An antibody Fv against a Geobacteraceae acyl carrier protein

The target was an acyl carrier protein from Geobacteraceae, with this sequence: MNREQISAEFGEILSSLLPGCGPVFGADQHLQRDLGLDSTQFVQLVVACEQRFDLQVSDAEILRLRTVGDCIAYLCRQRGV

The starting binder was an antibody Fv, numbered sequentially along each chain: VH: EVQLVQSGAEVKKPGASVKVSCKASGYTSTNPEMHWVRQAPGQGLEWMGRIKLNSGETNYAQKFQGRVTMTRDTSISTAYMELSRLRSDDTAVYYCARNRFDYWGQGTLVTVSS VL: QSVLTQPPSVSEAPRQRVTISCSGSSSFGGLRPVHWYQQLPGKAPKLLIYYIIMREAGVSDRFSGSKSGTSASLAISGLQSEDEADYYCAAFSLSLNALVFGGGTKLTVL

The two are predicted to dock like this:
């Protein structure tokens, strides 16, 4: 799986949580400030990503995921891309 | 299924050291971490530190810096926590726990008395 | 010292509902994950709720979690005597680079 595929799958997950948004998101968009995710939606995003990409995200890493770009970069690092 | 099995209870004198082991079995995650948490009698949970099992990298709570050493032996899937210069207020149950604390060891009672 | 504050004890009658609060500073707000652990007498802690709302496998649906602002709550409905335990909230602190536990809440079922 390459970076483009990871970005596309992430965008699909995020757009499923935000009706009327996506599936293409700008890397600089903040999850809370710009996209308006609340705590429940954010947890749903994390769980969906863990399931789709077969990984576990530590609490330390969760707290560093502020933008769409942060999330995609993290997923790429976990997949060795 | 993950199991964490700890070494048995210990009785120590003040000034001694103790080394508790925690053997993991079952499924392991990518970049596993082992955390150590203690609980003095009648008190809450106190995080002591963690070790990344692949690299051996450690992070200790400031309170224990200089007295605690966490190590591992990957060949036998075992983590260790050693606490030195024991004193009576180190009497507690010591737990190991994996990653986001989804699996806990059974606990090891360490009693420090003269 | 804990940055997560829990009441020292709560009590309620069997079959009733109880909530246990976990309050933090303003930094506790936002998208911070919160976890809940049950510790039965003489036992190791057990994960009940992770990521604020997610029940761990095998945990009864009588347990639920929520979070609003700087406060998180664990709710237990249909109280049973077997629920008598200590309950801890926990959250990760970037500044301490450590998981922080609340002080714990002793639940008594009267």
């Amino acid at each position: 799986m390459n970076r483009e595929q990871i970005s596309a799958e992430f965008g699909e997950i995020l757009s499923s949580l935000l009706p009327g948004c996506g599936p293409v998101f700008g890397a600089d968009q903040h999850l809370q400030r710009d996209l308006g995710l609340d705590s429940t939606q954010f947890v749903q995003l994390v769980v969906a990503c863990e399931q789709r990409f077969d990984l576990q995200v530590s609490d330390a890493e969760i707290l560093r995921l502020r933008t769409v770009g942060d999330c995609i970069a993290y997923l790429c690092r976990q997949r060795g891309v | 299924e993950v199991q964490l099995v700890q070494s048995g209870a210990e009785v120590k004198k003040p000034g001694a050291s103790v080394k508790v082991s925690c053997k993991a079995s079952g499924y392991t995650s990518t970049n596993p971490e082992m955390h150590w948490v203690r609980q003095a009698p009648g008190q809450g949970l106190e995080w002591m530190g963690r070790i990344k099992l692949n690299s051996g990298e450690t992070n200790y709570a400031q309170k224990f810096q200089g007295r605690v050493t966490m190590t591992r032996d990957t060949s036998i899937s075992t983590a260790y926590m050693e606490l030195s210069r024991l004193r009576s207020d180190d009497t507690a149950v010591y737990y190991c726990a994996r990653n986001r604390f989804d699996y806990w060891g059974q606990g090891t009672l360490v009693t420090v008395s003269s | 010292q804990s940055v997560l504050t829990q009441p020292p004890s709560v009590s309620e009658a069997p079959r009733q509902r109880v909530t246990i609060s976990c309050s933090g500073s303003s930094s506790f707000g936002g998208l911070r994950p919160v976890h809940w652990y049950q510790q039965l007498p003489g036992k190791a802690p057990k994960l009940l709720i992770y990521y604020i709302i997610m029940r761990e496998a095998g945990v009864s649906d009588r347990f639920s979690g929520s979070k609003s602002g700087t406060s998180a709550s664990l709710a237990i409905s249909g109280l049973q005597s077997e629920d008598e335990a200590d309950y801890y909230c926990a959250a990760f602190s970037l500044s301490l680079n450590a998981l922080v536990f609340g002080g714990g809440t002793k639940l008594t079922v009267l």

The site was mostly helical. It offered a hydrophobic surface of Val43, Val46, Val47, Ile62 and Leu63, the acidic side chains of Glu50 and Asp59, and a loop carrying Gln56 and Val57. At the start, the Fv met it mainly through the three VL loops. All structures and binding effects here came from computation rather than measurement, and they may be mistaken.

The first mutant put isoleucine in place of VL Leu31 and threonine in place of VL Tyr51, and it ranked lower than the starting design, our incumbent. The leucine, in CDR-L1, had rested against target Gln32, Asp38 and Phe42. The tyrosine, in CDR-L2, had covered target Val43, Val46, Val47 and Ile62 while hydrogen bonding to Glu50 and the Val57 backbone. The mutant could not be placed reliably. Threonine was perhaps too short to reach those partners, but either swap could have been responsible.

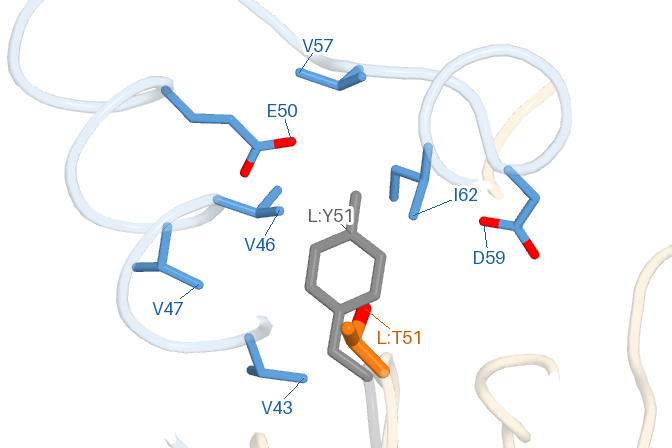
Threonine in place of VL Tyr51, overlaid on the earlier pose near target Val43, Glu50 and Val57, with the old side chain gray, the new one orange and target residues blue. In every panel, a dashed line is a polar contact in that particular model; the text follows the consensus of the predictions, so the two can differ.

With proline in place of VL Arg32 and glutamine in place of VL Met54, the design ranked about level with the incumbent. In CDR-L1, proline only grazed target Leu63, where arginine had packed, while in CDR-L2 glutamine kept methionine's contact with target Val47. VH Asn31 gained a hydrogen bond to target Gln78, and the VL Gly30 backbone lost its bond to target Ser39. The pair was not kept.

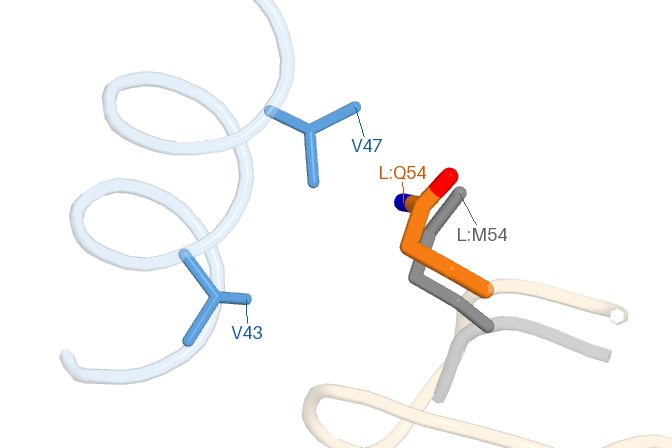
Glutamine in place of VL Met54, with target Val43 and Val47.

Glutamine in place of VL Met54, taken alone, was expected to give a weaker binder. Methionine had lain against target Val47, and the mutant had no dependable pose. A polar amide probably suited that hydrophobic spot less well, which suggested that the proline had offset a cost in the previous pair.

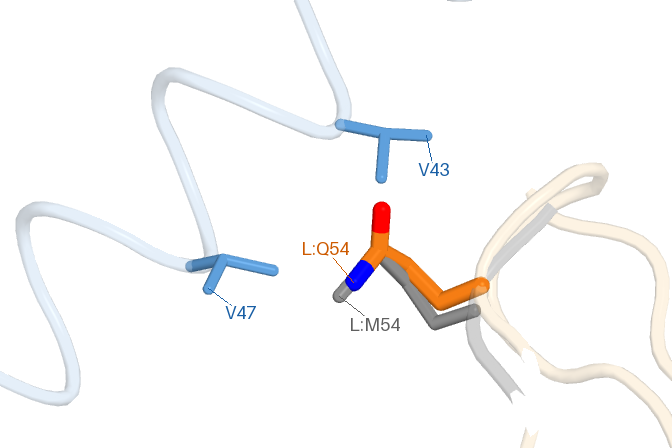
Glutamine in place of VL Met54 as a single swap, beside target Val43 and Val47.

Next came glutamate in place of VH Arg100 and phenylalanine in place of VL Leu31, a mutant that ranked lower. The arginine, in CDR-H3, had formed a salt bridge with target Glu50, and the leucine had touched the patch around target Phe42. The new contacts were too uncertain to read. An acid facing an acid was a plausible liability, though its effect could not be separated from that of the bulkier ring.

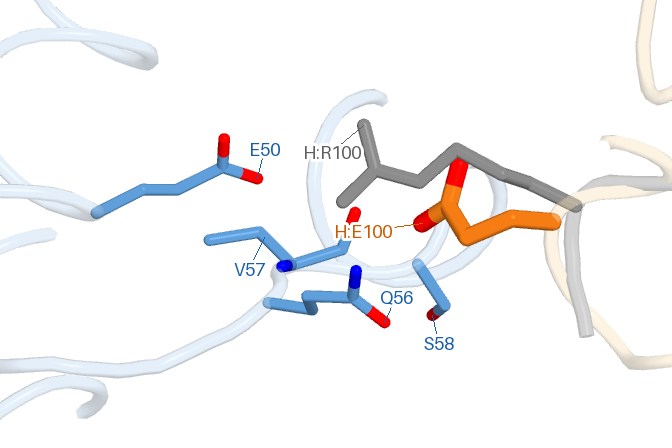
Glutamate in place of VH Arg100, overlaid on the earlier pose near target Glu50 and Gln56.

Aspartate in place of VH Glu57 left the ranking essentially unchanged. Neither acid made lasting contact with the target from this CDR-H2 position. Elsewhere VL Ile53 settled against target Thr40, but the incumbent stayed.

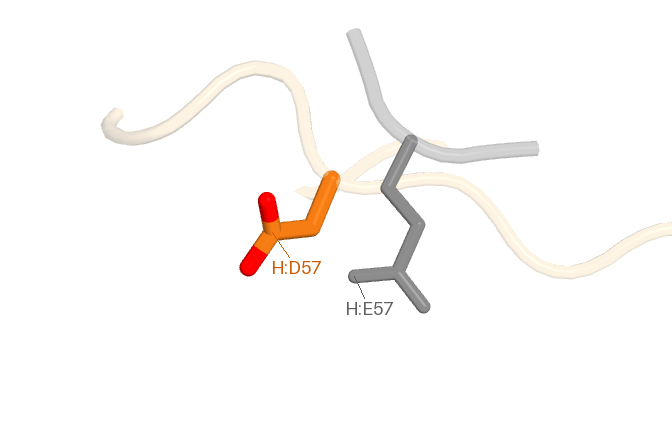
Aspartate in place of VH Glu57, with no target residue near enough to draw.

A mutant with asparagine in place of VL Leu31 ranked about the same as the incumbent. Asparagine kept the contact with target Phe42 and gave up Gln32 and Asp38, while VL Pro33 picked up target Asp59. The leucine stayed, although its wider reach seemed to count for little.

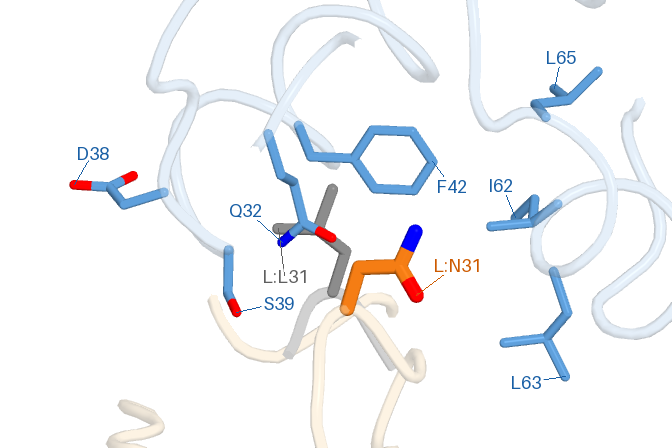
Asparagine in place of VL Leu31, among target Gln32, Asp38 and Phe42.

Alanine in place of VH Arg100 was expected to make the Fv a weaker binder. A methyl group could not reproduce the salt bridge to target Glu50, and no trustworthy pose emerged. Losing arginine's length or charge may have mattered, whether through that bridge or less directly.

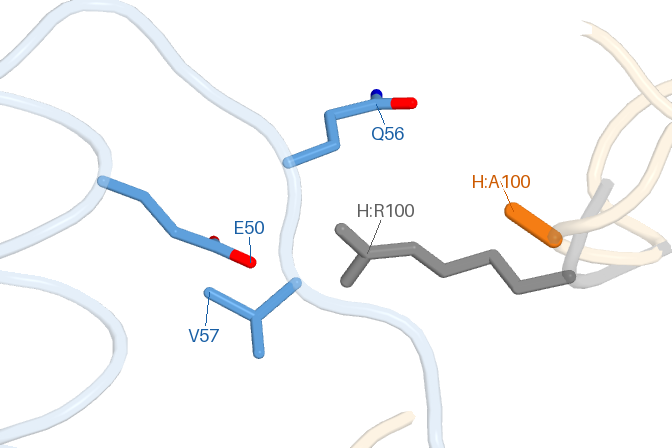
Alanine in place of VH Arg100, overlaid on the earlier pose near target Glu50, Gln56 and Val57.

Glutamate in place of VH Asp102 made no real difference to the ranking and was not kept. The aspartate, in CDR-H3, had made no consistent contact with the target, and the longer glutamate merely brushed target Gln56.

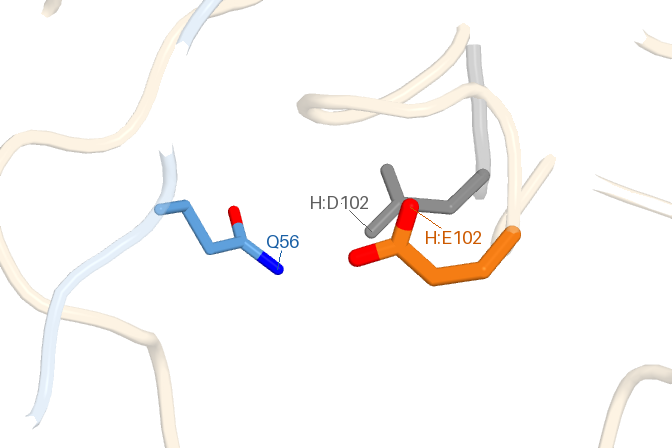
Glutamate in place of VH Asp102, beside target Gln56.

Leucine in place of VL Pro33, together with arginine in place of VL Tyr51, ranked higher and became the incumbent. In CDR-L1, proline had touched only target Ile62, whereas leucine also reached Asp59 and Leu63. Arginine gave up tyrosine's packing against target Val46, Val47 and Ile62, but it kept Val43 and the bond to the Val57 backbone, and it met Glu50 with a salt bridge. Meanwhile VL Gly30 lost its bond to target Ser39, and VL Leu31 left target Gln32 and Asp38. Charge pairing and leucine's broader packing plausibly outweighed these losses, though neither swap could be credited alone.

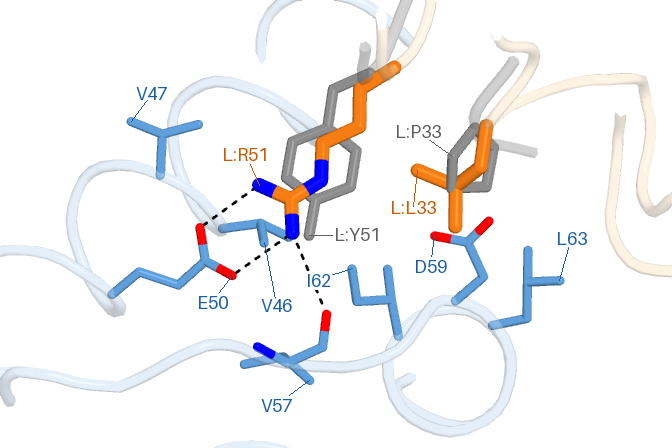
Arginine in place of VL Tyr51 and leucine in place of VL Pro33, with target Glu50, Val57, Asp59, Ile62 and Leu63.

With asparagine in place of VH Arg100, the Fv was expected to be a much weaker binder. In the incumbent, this arginine only skimmed target Gln56, and the mutant could not be positioned with confidence. So faint a contact did not explain so large a drop. Perhaps the positive charge helped at a distance near this acidic site, or the side chain supported the loop.

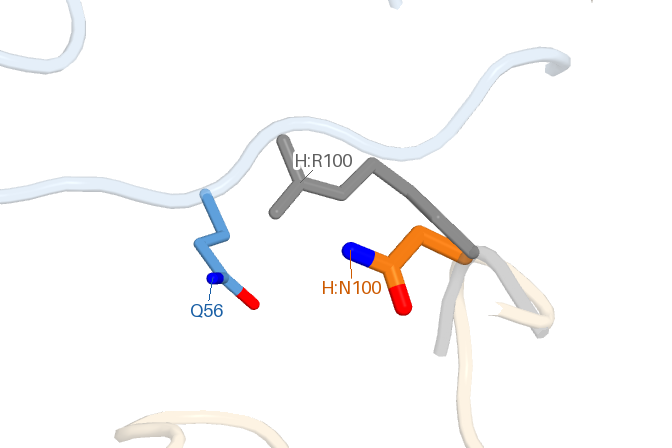
Asparagine in place of VH Arg100, overlaid on the earlier pose near target Gln56.

A mutant carrying leucine in place of VH Glu33 ranked lower. From this CDR-H1 position, both side chains made only glancing contact with target Ser58, so the contacts offered no explanation.

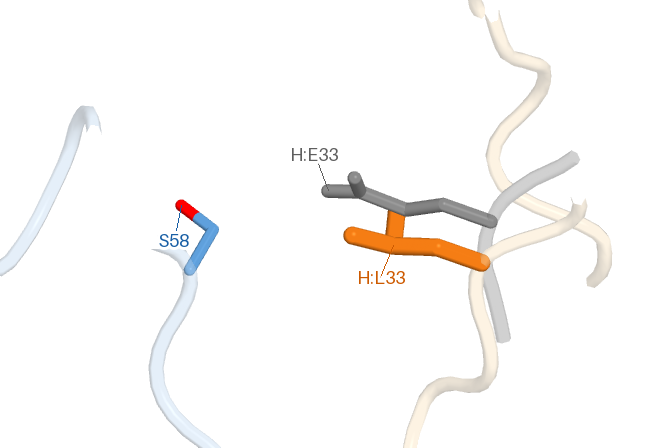
Leucine in place of VH Glu33, beside target Ser58.

Proline in place of VL Arg32, this time alone, was expected to give a stronger binder and was carried forward. Arginine had been brushing target Gln32, Ser39, Phe42, Val43 and Leu63 without settling on any, whereas proline sat against Leu63. A compact ring may have suited that nonpolar surface better, and may also have stiffened the loop.

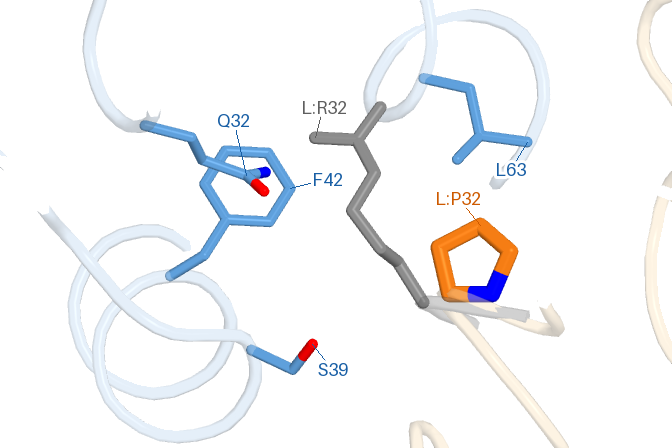
Proline in place of VL Arg32, among target Gln32, Ser39, Phe42 and Leu63.

Then came tyrosine in place of VL Leu99, which ranked higher and took over as the incumbent. Leucine, in CDR-L3, had no regular partner on the target. Tyrosine both leaned on target Asp59 and hydrogen bonded to it, and that longer reach, ending in a hydroxyl, probably explained the gain. VL Lys67 also met target Ser39, while VL Pro32 lost its packing against target Leu63.

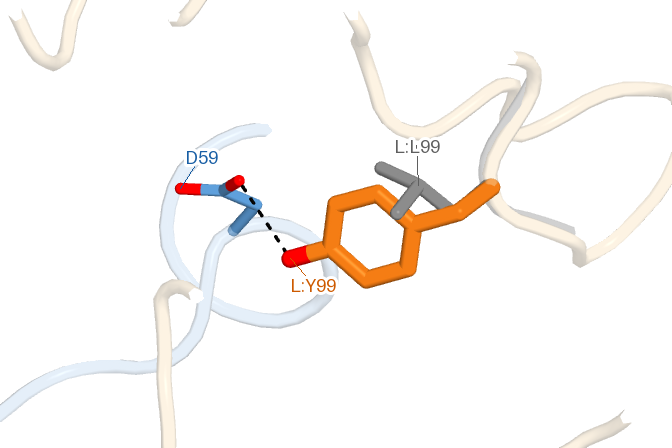
Tyrosine in place of VL Leu99, beside target Asp59.

Glutamate in place of VL Tyr99 ranked far lower. Where tyrosine had offered target Asp59 a ring and a hydrogen bond, glutamate brought a second negative charge close by. Repulsion likely compounded the loss of those contacts.

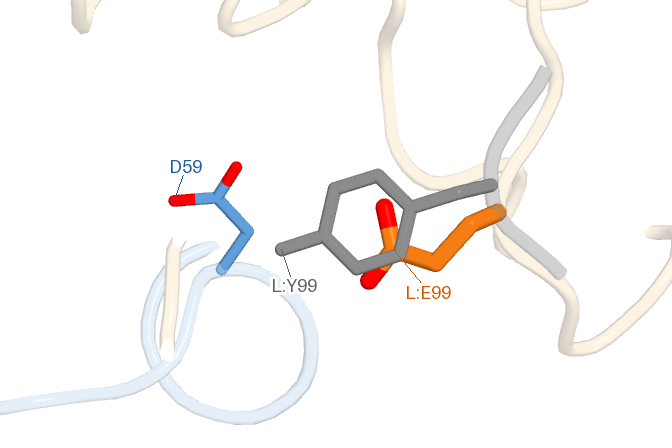
Glutamate in place of VL Tyr99, beside target Asp59.

With leucine in place of VH Asn99, the ranking held about steady, and the incumbent remained. Asparagine, in CDR-H3, had hydrogen bonded to target Gln56, while leucine found no lasting partner. VH Ser29 picked up a bond to the same glutamine, which may have compensated.

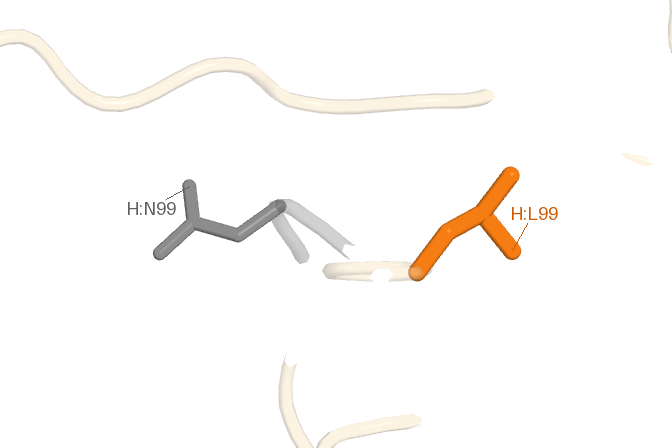
Leucine in place of VH Asn99, with the old binder overlaid on the new pose and no target residue near enough to draw.

Histidine in place of VH Arg100, combined with tyrosine in place of VL Arg51, was expected to give a far weaker binder. Histidine lost even the light touch on target Gln56. Tyrosine kept target Val43 and the Val57 backbone bond and added Val47 and Ile62, but the salt bridge to Glu50 was gone. That loss could have hurt, yet every earlier mutant lacking VH Arg100 had also fallen, so the blame could not be divided.

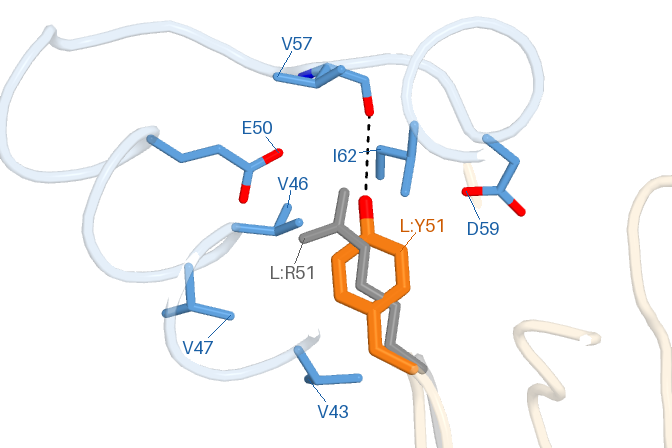
Tyrosine in place of VL Arg51, among target Val43, Val47, Glu50, Val57 and Ile62.

Isoleucine in place of VL Leu94 ranked on a par with the incumbent and was not adopted. In CDR-L3, it held on to target Leu63 but let go of Arg64. VL Leu33 also lost target Leu63, and VL Lys67 lost target Ser39, apparently at little cost.

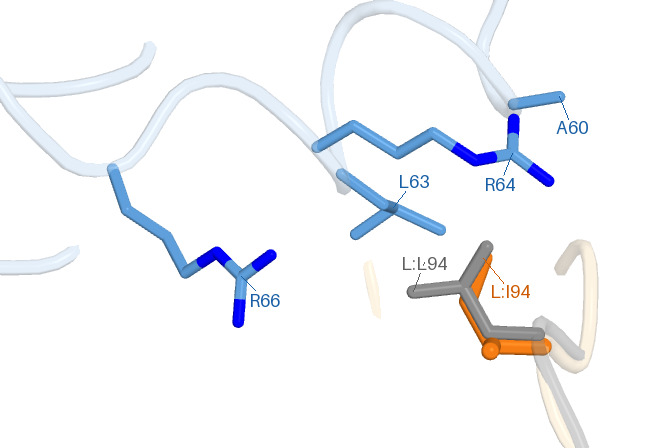
Isoleucine in place of VL Leu94, near target Ala60, Leu63 and Arg64.

The best design overall carried four swaps, all in VL: proline in place of Arg32, leucine in place of Pro33, arginine in place of Tyr51 and tyrosine in place of Leu99. It ranked far higher than the start, and its interface was predicted with moderate confidence. This was its sequence: VH: EVQLVQSGAEVKKPGASVKVSCKASGYTSTNPEMHWVRQAPGQGLEWMGRIKLNSGETNYAQKFQGRVTMTRDTSISTAYMELSRLRSDDTAVYYCARNRFDYWGQGTLVTVSS VL: QSVLTQPPSVSEAPRQRVTISCSGSSSFGGLPLVHWYQQLPGKAPKLLIYRIIMREAGVSDRFSGSKSGTSASLAISGLQSEDEADYYCAAFSLSLNAYVFGGGTKLTVL

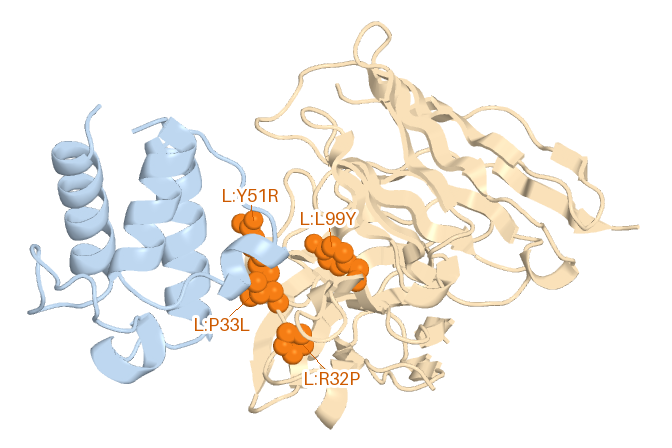
The whole final complex, with the target pale blue, the binder pale orange and the side chains that differ from the start as orange spheres.

Taken together, the predictions favored a binder that gave both target acids a partner. At VL 51 that meant arginine, long enough to pair with target Glu50 and bond to the Val57 backbone, although its gain came jointly with VL Leu33. At VL 99 it meant tyrosine, which joined VL His35 in hydrogen bonding to target Asp59.

Around those polar contacts, the predictions favored nonpolar side chains. VL Leu33, Phe92 and Leu94 covered the target helix around Ile62 and Leu63, while VL Ile53 and Met54 covered the one bearing Val43 and Val47. Proline was preferred at VL 32, and VH Arg100 and Glu33 appeared worth keeping despite their scant contacts. VL 31, VL 94 and VH 99 each tolerated a swap. The choices to avoid, on these predictions, were an acid facing target Asp59, a polar amide in place of VL Met54, and giving up the arginine at VH 100.